# Designing an antibody against a helix-turn-helix regulator

An arginine sits where a helix gives way to a loop on the target, a bacterial helix-turn-helix transcriptional regulator. Our binder, an antibody Fv, covers it and the surrounding surface. All structures and outcomes here are computed, not measured.

Target sequence: MAANPELEKFGKQLRKLRKTRELSQEKLAELTGLHRTYIGGIERGERNVSLVNIVRLAKALSVSPSELLKQIE

Starting design: VH: EVQLVQSGAEVKKPGSSVKVSCKASGGTLSYHIISWVRQAPGQGLEWMGGIYTSLGKANYAQKFQGRVTITADESTSTAYMELSSLRSEDTAVYYCAREGDSRWYLASWGQGTLVTVSS VL: NFMLTQPHSVSESPGKTVTISCTRSSGSISSHYVYWYQQRPGSAPTTVIYRNNQRPSGVPDRFSGSIDSSSNSASLTISGLKTEDEADYYCQSLDSSKDVVVFGGGTKLTVL

Predicted starting complex, target first:
């Protein structure tokens, strides 16, 4: 369970965008076809999300993929 | 700033269908939600449905389920709404709108398309 | 589904203040953002308030929005009324359980 700063930054940005879009983790799971616990793990910085899943999340959040990555400089 | 330009007015007979287009210029439809809203003469706004353009996933108001189909073509920056089995009460102005920074916030609107269904 | 109920019409004199209510029939008004749109005859709607109480660029500060959890309602307040404010006003919110948009019935504002 070692913290990874990139995963933590991505997880916080995902949570922020999801809440701004007024989406529950359950609804985001439905839109992406991902499991809710996987989304929860991403948001907590516990999952190394794939590029394909980053794009899938971006499509469901209606933001560009670059917006999800904005906090990773 | 995005501009949404809709196809022109149409006159249709009952029982037919209509397909209205909504083209984005000065912006994109990709990674956006496009809604369709209608307004019958003298009446209020009525949300028909919308599409997550990059997912290709549409949601519809229950009233229109089975009669409306909403699609998007990202390569041409155009969304479409098709309404079938037209009735006289479907006479309305049909608007497309692109969401803003919150889900289903209708920040940018097309000019509207009048569809007249005459018996 | 829930409904958003607005008064059918309101009227007030130039320079005065009007408040248009938007009452949610079920579930909490605070569960999702409320948006307010202005529509003049023959034109598409435009936003005057987003995210409960925010004004888009170009909307005068005499337009304000608020939420009242105790009455389960949102309000659009227009102070210093001008004749150009005469229009139809719609509130809107999200039904997240169905992933659908709900509009209020609309309010015709007359400035006399």
């Amino acid at each position: 369970m070692a913290a990874n700063p990139e995963l933590e930054k991505f997880g916080k940005q995902l949570r922020k965008l999801r809440k701004t879009r007024e989406l529950s983790q359950e609804k985001l799971a439905e839109l992406t076809g991902l499991h809710r616990t996987y989304i929860g793990g991403i948001e907590r910085g516990e999952r190394n999300v794939s590029l394909v899943n980053i794009v899938r999340l971006a499509k469901a959040l209606s933001v560009s993929p670059s917006e999800l990555l904005k906090q990773i400089e | 700033e995005v501009q949404l330009v809709q196809s022109g007015a149409e006159v249709k007979k009952p029982g037919s269908s209509v397909k209205v287009s909504c083209k984005a210029s000065g912006g994109t439809l990709s990674y956006h939600i496009i809604s369709w809203v209608r307004q019958a003469p003298g009446q209020g706004l009525e949300w028909m449905g919308g599409i997550y353009t990059s997912l290709g996933k549409a949601n519809y108001a229950q009233k229109f389920q089975g009669r409306v189909t909403i699609t998007a073509d990202e390569s041409t920056s155009t969304a479409y709404m098709e309404l079938s089995s037209l009735r006289s009460e479907d006479t309305a102005v049909y608007y497309c709108a692109r969401e803003g920074d919150s889900r289903w916030y209708l920040a940018s609107w097309g000019q509207g398309t009048l569809v007249t269904v005459s018996s | 589904n829930f409904m958003l109920t607005q008064p059918h019409s309101v009227s007030e004199s130039p320079g005065k203040t009007v408040t248009i209510s938007c009452t949610r029939s079920s579930g909490s008004i605070s569960s999702h953002y409320v948006y307010w749109y202005q529509q003049r005859p023959g034109s598409a709607p435009t936003t005057v308030i987003y995210r409960n109480n925010q004004r888009p660029s170009g909307v005068p500060d005499r337009f304000s929005g608020s939420i009242d959890s105790s009455s389960n309602s949102a309000s659009l307040t227009i102070s210093g009324l001008k004749t150009e404010d005469e229009a139809d006003y719609y509130c809107q919110s999200l039904d997240s359980s169905k992933d659908v948009v709900v509009f209020g019935g609309g309010t015709k504002l007359t400035v006399l």

HC and LC mark the antibody's heavy and light chains, each numbered sequentially; unprefixed residues are the target's. Initially, HC Glu99 pairs with that arginine, Arg21, and the light chain meets Glu22 and Lys27. Each variant builds on the best so far, called the working design.

## The heavy-chain face and its light-chain neighbours

Does the binder lose affinity with leucine in place of HC Tyr31 and glutamate in place of HC Gly100?

Result: Yes, predicted affinity falls sharply. The tyrosine lies against Ala58, Lys59 and Val63 through Pro65, while the glycine grazes Arg21. The variant cannot be placed reliably; losing the broad ring or crowding the glycine's position could be responsible.

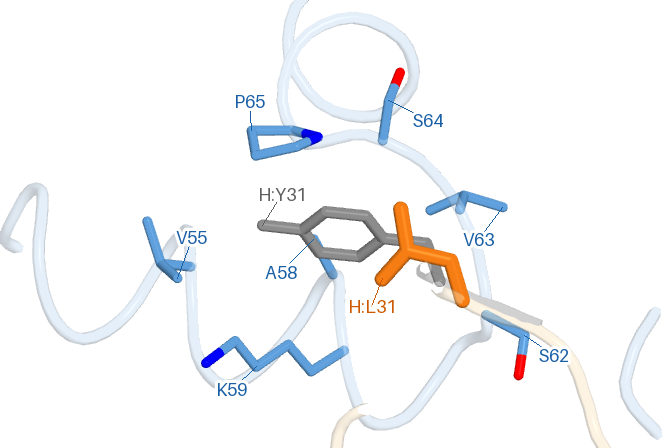
Leucine (orange) in place of HC Tyr31 (gray), with target residues including Ala58, Lys59 and Pro65 (blue). Dashes in these pictures mark polar contacts in a single prediction; the text follows the consensus of the predictions, so the two can differ.

What do glutamate in place of HC Asp101 and lysine in place of LC Arg51 do to affinity?

Result: They leave predicted affinity about unchanged and are not kept. Both preserve charge, and the lysine only brushes Thr20, as the arginine does. Hydrogen bonds appear from HC Glu101's backbone to Arg21 and from HC Ser102 to Thr20's backbone, without evident benefit.

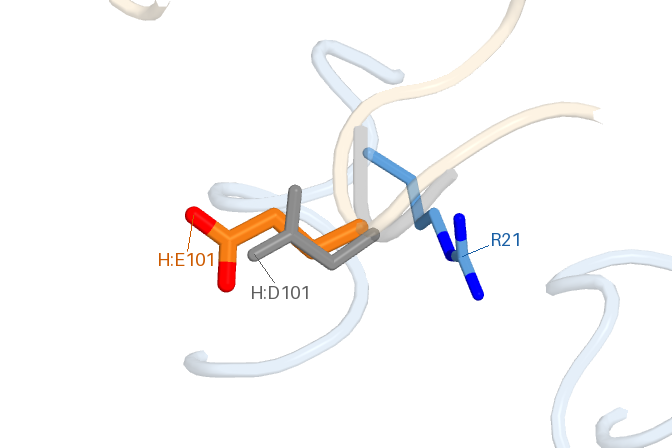
Glutamate in place of HC Asp101, beside Arg21.

Is the binder better with asparagine in place of LC Ser31, glycine in place of LC Tyr35 and aspartate in place of LC Leu94?

Result: No, it is predicted to be poorer. All three positions lose their faint contact with Glu22, and LC His32 and LC Tyr33 lose their hydrogen bonds to it. Removing a ring and adding an acid may unsettle this glutamate's surroundings.

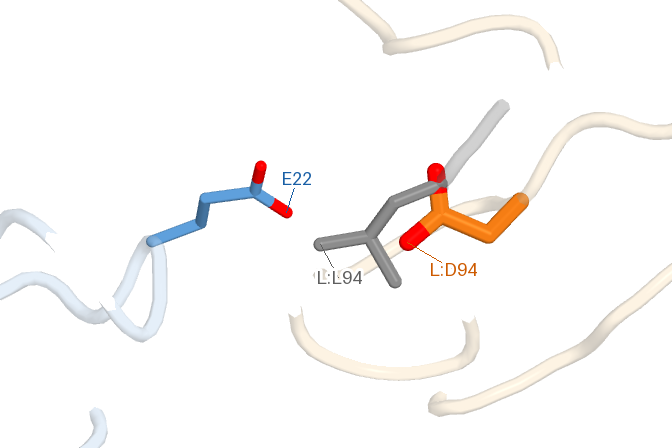
Aspartate in place of LC Leu94, with Glu22.

Does isoleucine in place of each of HC Ser54, LC Arg51 and LC Leu94 strengthen the hold?

Result: No, modelled binding gets much weaker. The serine rests against Lys59, while the other two skim Thr20 and Glu22 respectively. No dependable complex emerges for the variant, so contacts cannot identify the cause.

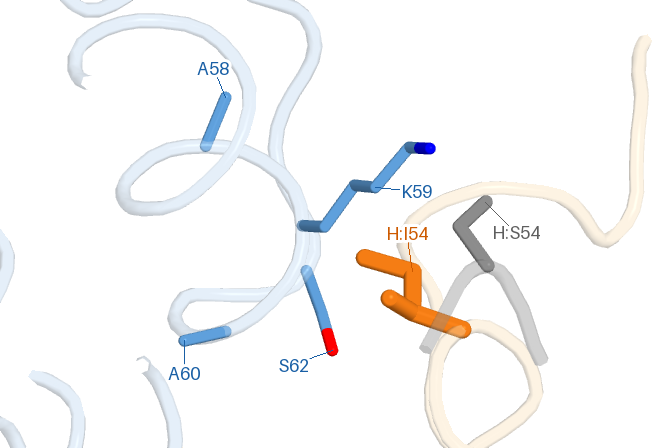
Isoleucine in place of HC Ser54, with Lys59 and Ala60.

Should aspartate in place of both HC Glu99 and LC Ser97 be avoided?

Result: No, it boosts predicted binding, and both substitutions enter the working design. The shorter HC acid keeps the salt bridge to Arg21, while LC position 97 has no steady contact before or after. The contacts alone do not explain the gain.

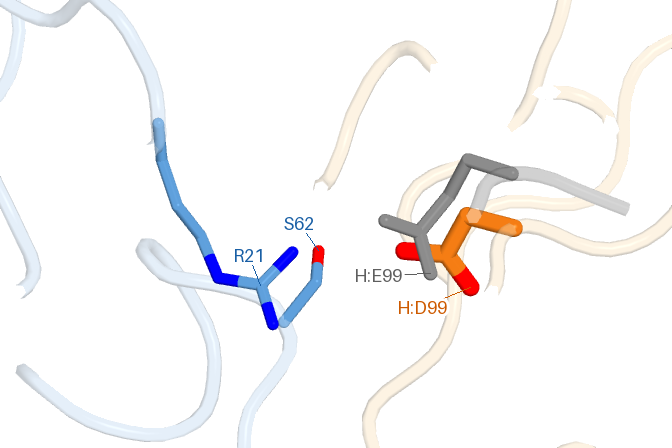
Aspartate in place of HC Glu99, with Arg21 and Ser62.

Is affinity lost with leucine in place of HC Tyr31, isoleucine in place of HC Arg103 and lysine in place of LC Leu94?

Result: Yes, the predicted loss is large, and the binding arrangement becomes uncertain. HC Arg103 lies against Arg21 and Leu23 and hydrogen-bonds to Arg21's backbone, which an isoleucine side chain cannot do. The missing tyrosine ring or the new charge near Glu22 could also contribute.

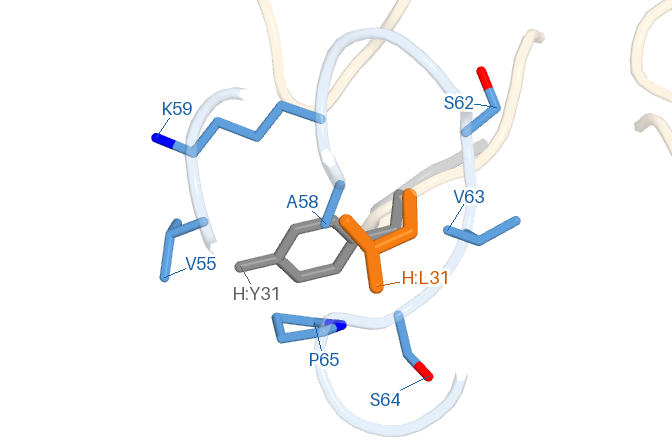
Leucine in place of HC Tyr31, overlaid on the earlier pose, with Ala58, Lys59 and Pro65.

What happens to affinity with tyrosine in place of LC His32, phenylalanine in place of LC Tyr33 and isoleucine in place of LC Leu94?

Result: Predicted affinity stays level, so the working design stands. LC position 32 still touches Glu22 but loses its hydrogen bond, while the isoleucine makes fuller contact there. Phenylalanine preserves the backbone bond to Glu22, which needs no side-chain hydroxyl.

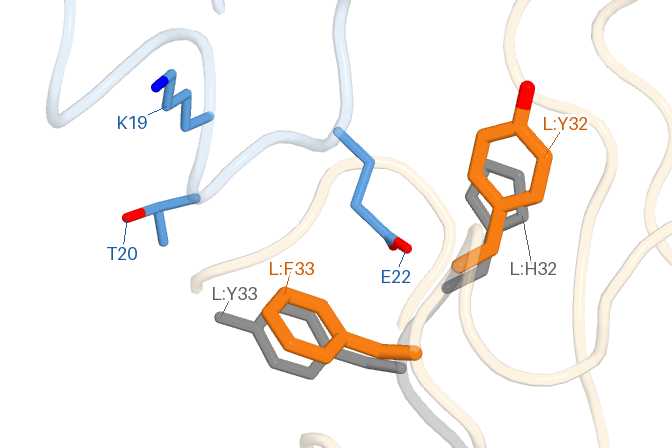
Tyrosine in place of LC His32 and phenylalanine in place of LC Tyr33, with Thr20 and Glu22.

Do histidine in place of HC Tyr31, asparagine in place of HC Leu55 and tyrosine in place of HC Asp99 make a better binder?

Result: No, it is predicted to be far poorer, with no trustworthy placement. The substitutions alter the broad tyrosine contact, remove Arg21's acidic partner and put a polar group where leucine meets Leu31, Lys59 and Ala60. Any of these could matter.

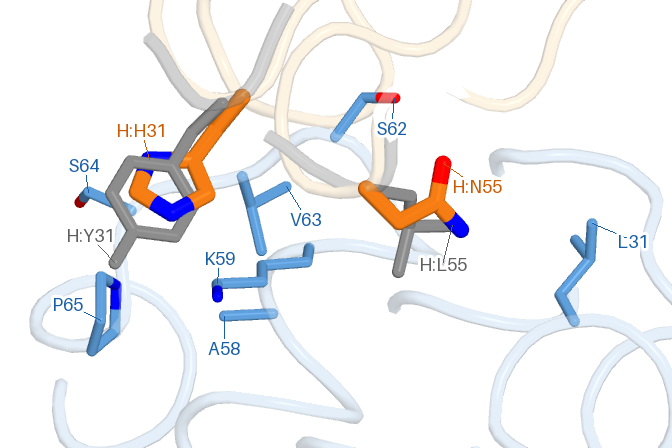
Histidine in place of HC Tyr31 and asparagine in place of HC Leu55, overlaid on the earlier pose, with Leu31 and Lys59.

Do histidine in place of HC Leu55, lysine in place of HC Asp101 and proline in place of LC Asp97 strengthen binding?

Result: No, computed binding weakens greatly, although contacts change little. Histidine trades packing against Leu31 for a hydrogen bond to its backbone, lysine keeps the backbone bond to Arg21, and LC position 97 still lacks steady contact. Positive charge near Arg21 or a stiffened loop might be the cost.

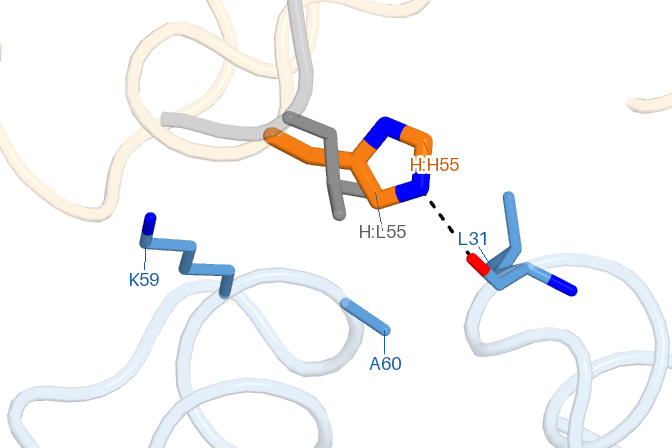
Histidine in place of HC Leu55, with Leu31, Lys59 and Ala60.

## Around Ser62 and Arg21

Should we avoid methionine in place of HC His32 together with tyrosine in place of LC His32?

Result: No, predicted binding improves, and both are carried forward. Methionine, like the histidine, only grazes Ser62, but neighbouring HC Tyr31 now settles against that serine. The LC tyrosine gives up a hydrogen bond and most contact with Glu22. Better heavy-chain packing may outweigh this, though neither substitution is tested alone.

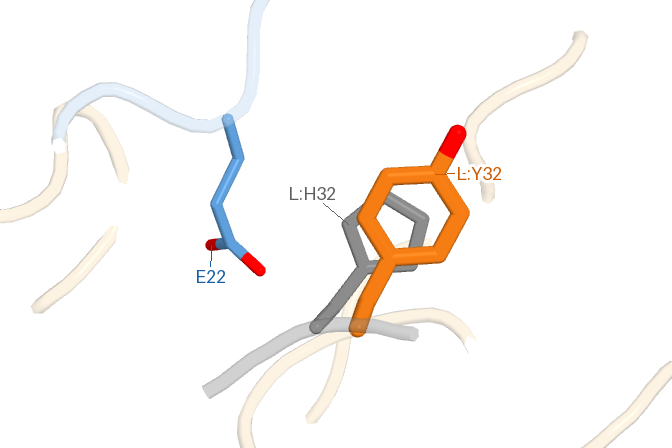
Tyrosine in place of LC His32, with Glu22.

Does the binder lose affinity with aspartate in place of HC Arg103 and asparagine in place of LC Tyr33?

Result: Yes, predicted affinity drops steeply. Aspartate scarcely reaches Arg21, losing the arginine's packing and its bonds to the Arg21 and Glu22 backbones; HC Asp101's bond to Arg21 also goes. Asparagine retains the tyrosine's Glu22 contacts, so the HC substitution seems the likelier cause.

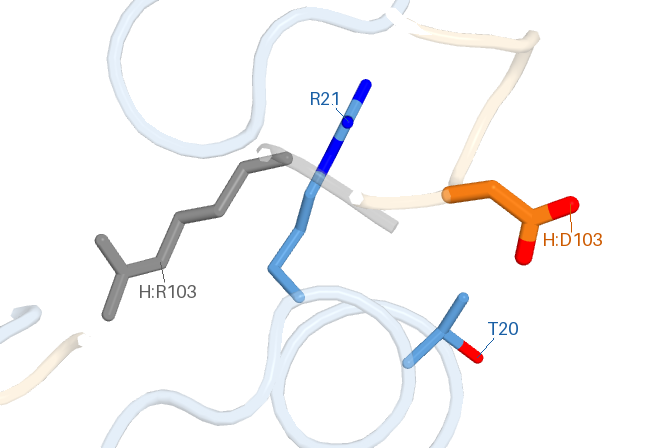
Aspartate in place of HC Arg103, with Thr20 and Arg21 and the old binder overlaid on the new pose.

What do isoleucine in place of HC Ser102 and tyrosine in place of HC Arg103 do to affinity?

Result: They lower predicted affinity greatly, leaving no reliable complex. Between them, the original residues hydrogen-bond to the target backbone from Thr20 through Glu22. Exposed backbone at a helix end generally suits hydrogen-bond donors, and this pair probably serves it poorly.

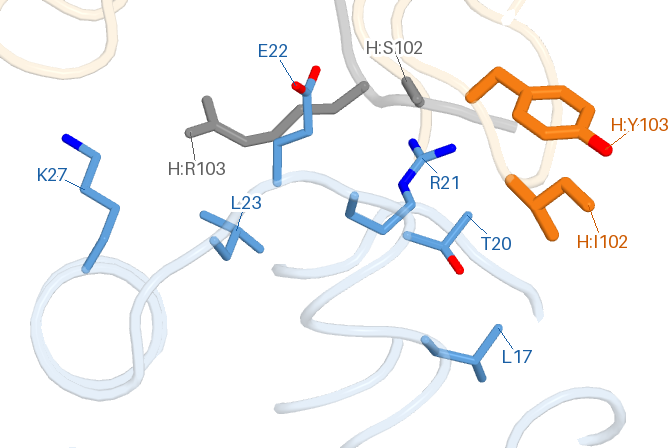
Isoleucine in place of HC Ser102 and tyrosine in place of HC Arg103, overlaid on the earlier pose, with Thr20 through Leu23.

Is the binder better with arginine in place of HC Tyr52, phenylalanine in place of HC Leu55 and tyrosine in place of HC Asp101?

Result: No, it is expected to bind far more poorly. HC Tyr52 and HC Leu55 cover Leu31, and HC Asp101's backbone bonds to Arg21. Added charge and bulk may fit badly, but the variant's placement is too uncertain to tell.

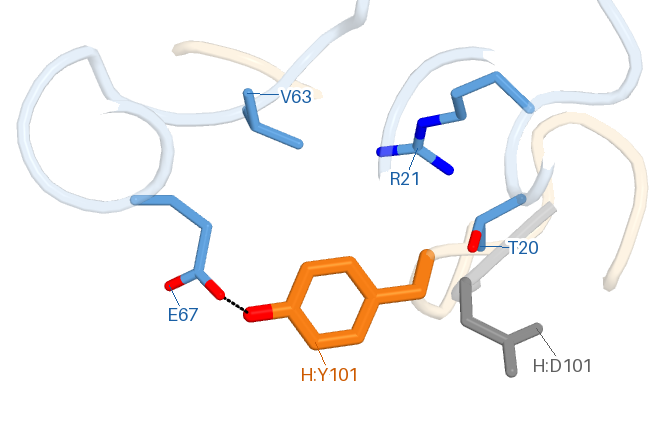
Tyrosine in place of HC Asp101, with Thr20, Arg21, Val63 and Glu67.

Do methionine in place of HC Ile33 and serine in place of HC Gly100 tighten the hold?

Result: No, modelled binding becomes much weaker. HC positions 31 and 33 lose their packing against Ser62, and HC positions 100, 101 and 103 lose hydrogen bonds to Arg21. Glycine may permit a loop shape that serine disfavors, although methionine could share the blame.

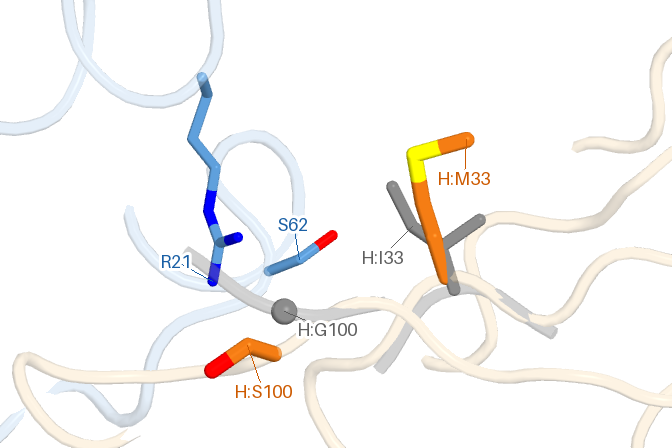
Methionine in place of HC Ile33 and serine in place of HC Gly100, with Arg21 and Ser62.

Should glutamate in place of HC Asp99, with isoleucine in place of LC Leu94, be avoided?

Result: Yes, predicted binding drops. The Arg21 salt bridge disappears, along with HC Arg103's bonds to the target backbone and HC Tyr31's packing against Ser62. LC position 94 still only brushes Glu22. Glutamate does form the bridge in the starting design, so aspartate may simply fit these surroundings better.

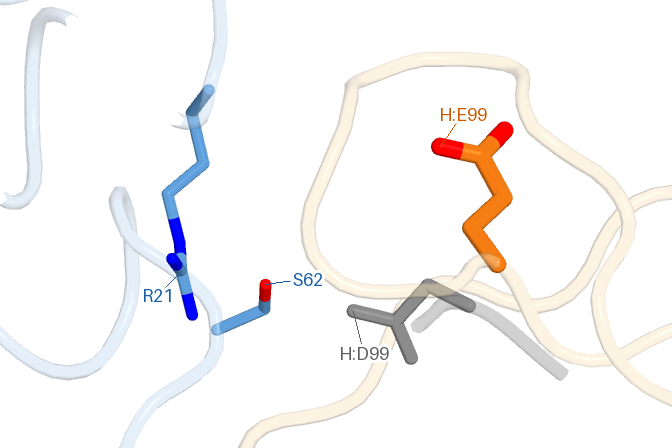
Glutamate in place of HC Asp99, with Arg21 and Ser62.

## The light chain at Glu22 and Lys27

Is affinity lost with asparagine in place of LC Tyr32, phenylalanine in place of LC Tyr33 and serine in place of LC Leu94?

Result: No, predicted affinity rises greatly, and all three join the working design. Asparagine turns a glancing Glu22 contact into a hydrogen bond, phenylalanine keeps its predecessor's contacts, and serine remains marginal. The new bond plausibly helps, though its effect is not isolated. The gain comes despite HC Lys57 approaching the like-charged Lys27.

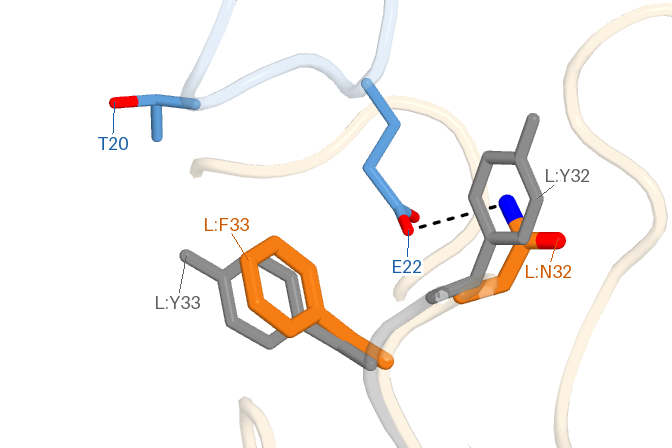
Asparagine in place of LC Tyr32 and phenylalanine in place of LC Tyr33, with Thr20 and Glu22.

What do glutamate in place of LC Ser94 and threonine in place of LC Asp99 do to affinity?

Result: They lower predicted affinity sharply. Glutamate brings negative charge close to Glu22, and threonine gives up the Lys27 salt bridge. Hydrogen bonds from LC Asn32 and HC Ser102 also vanish. Both charge changes probably hurt.

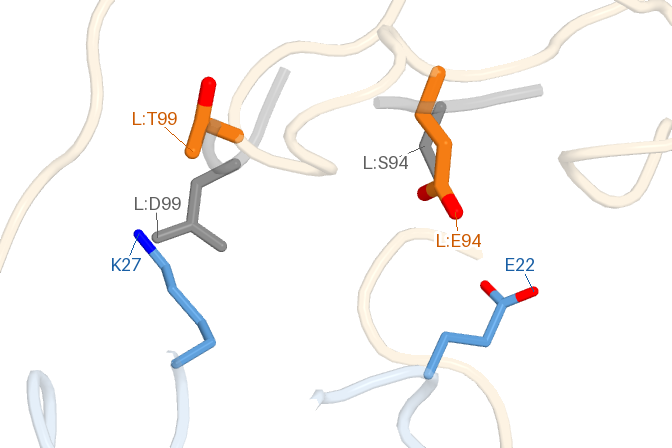
Glutamate in place of LC Ser94 and threonine in place of LC Asp99, with Glu22 and Lys27.

## The whole interface

The best design carries HC Met32, HC Asp99, LC Asn32, LC Phe33, LC Ser94 and LC Asp97. Its interface is confidently modelled, and it is predicted to bind far better than the start.

Final design: VH: EVQLVQSGAEVKKPGSSVKVSCKASGGTLSYMIISWVRQAPGQGLEWMGGIYTSLGKANYAQKFQGRVTITADESTSTAYMELSSLRSEDTAVYYCARDGDSRWYLASWGQGTLVTVSS VL: NFMLTQPHSVSESPGKTVTISCTRSSGSISSNFVYWYQQRPGSAPTTVIYRNNQRPSGVPDRFSGSIDSSSNSASLTISGLKTEDEADYYCQSSDSDKDVVVFGGGTKLTVL

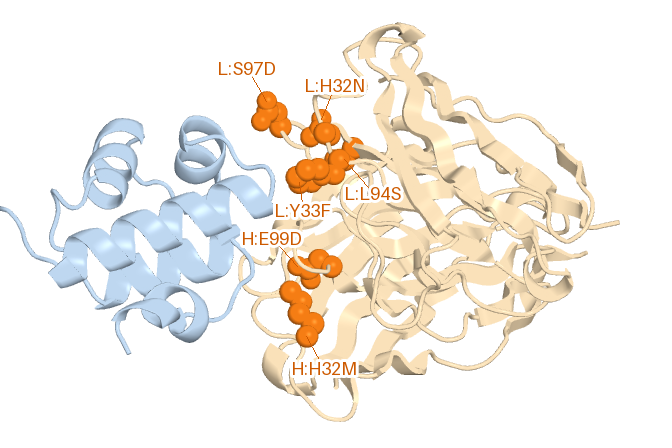
The final complex, with the target pale blue, the binder pale orange and side chains that differ from the start as orange spheres.

Because substitutions come in groups, preferences at single positions remain inferences. Around Arg21, the predictions favor a short acid at HC position 99, glycine at HC position 100, and the donors HC Ser102 and HC Arg103 facing the target backbone. They favor keeping HC Tyr31's broad ring against the Ala58 to Pro65 stretch, HC Ile33 against Ser62, and HC Tyr52 and HC Leu55 over Leu31.

On the light chain, they favor a compact hydrogen-bond donor at position 32 for Glu22, an uncharged residue at 94 and an acid at 99 for Lys27. Either tyrosine or phenylalanine serves at LC position 33, where the backbone makes the bond. The predictions disfavor adding acids beside Glu22, removing either salt bridge, and replacing the heavy chain's main packing residues or HC Arg103.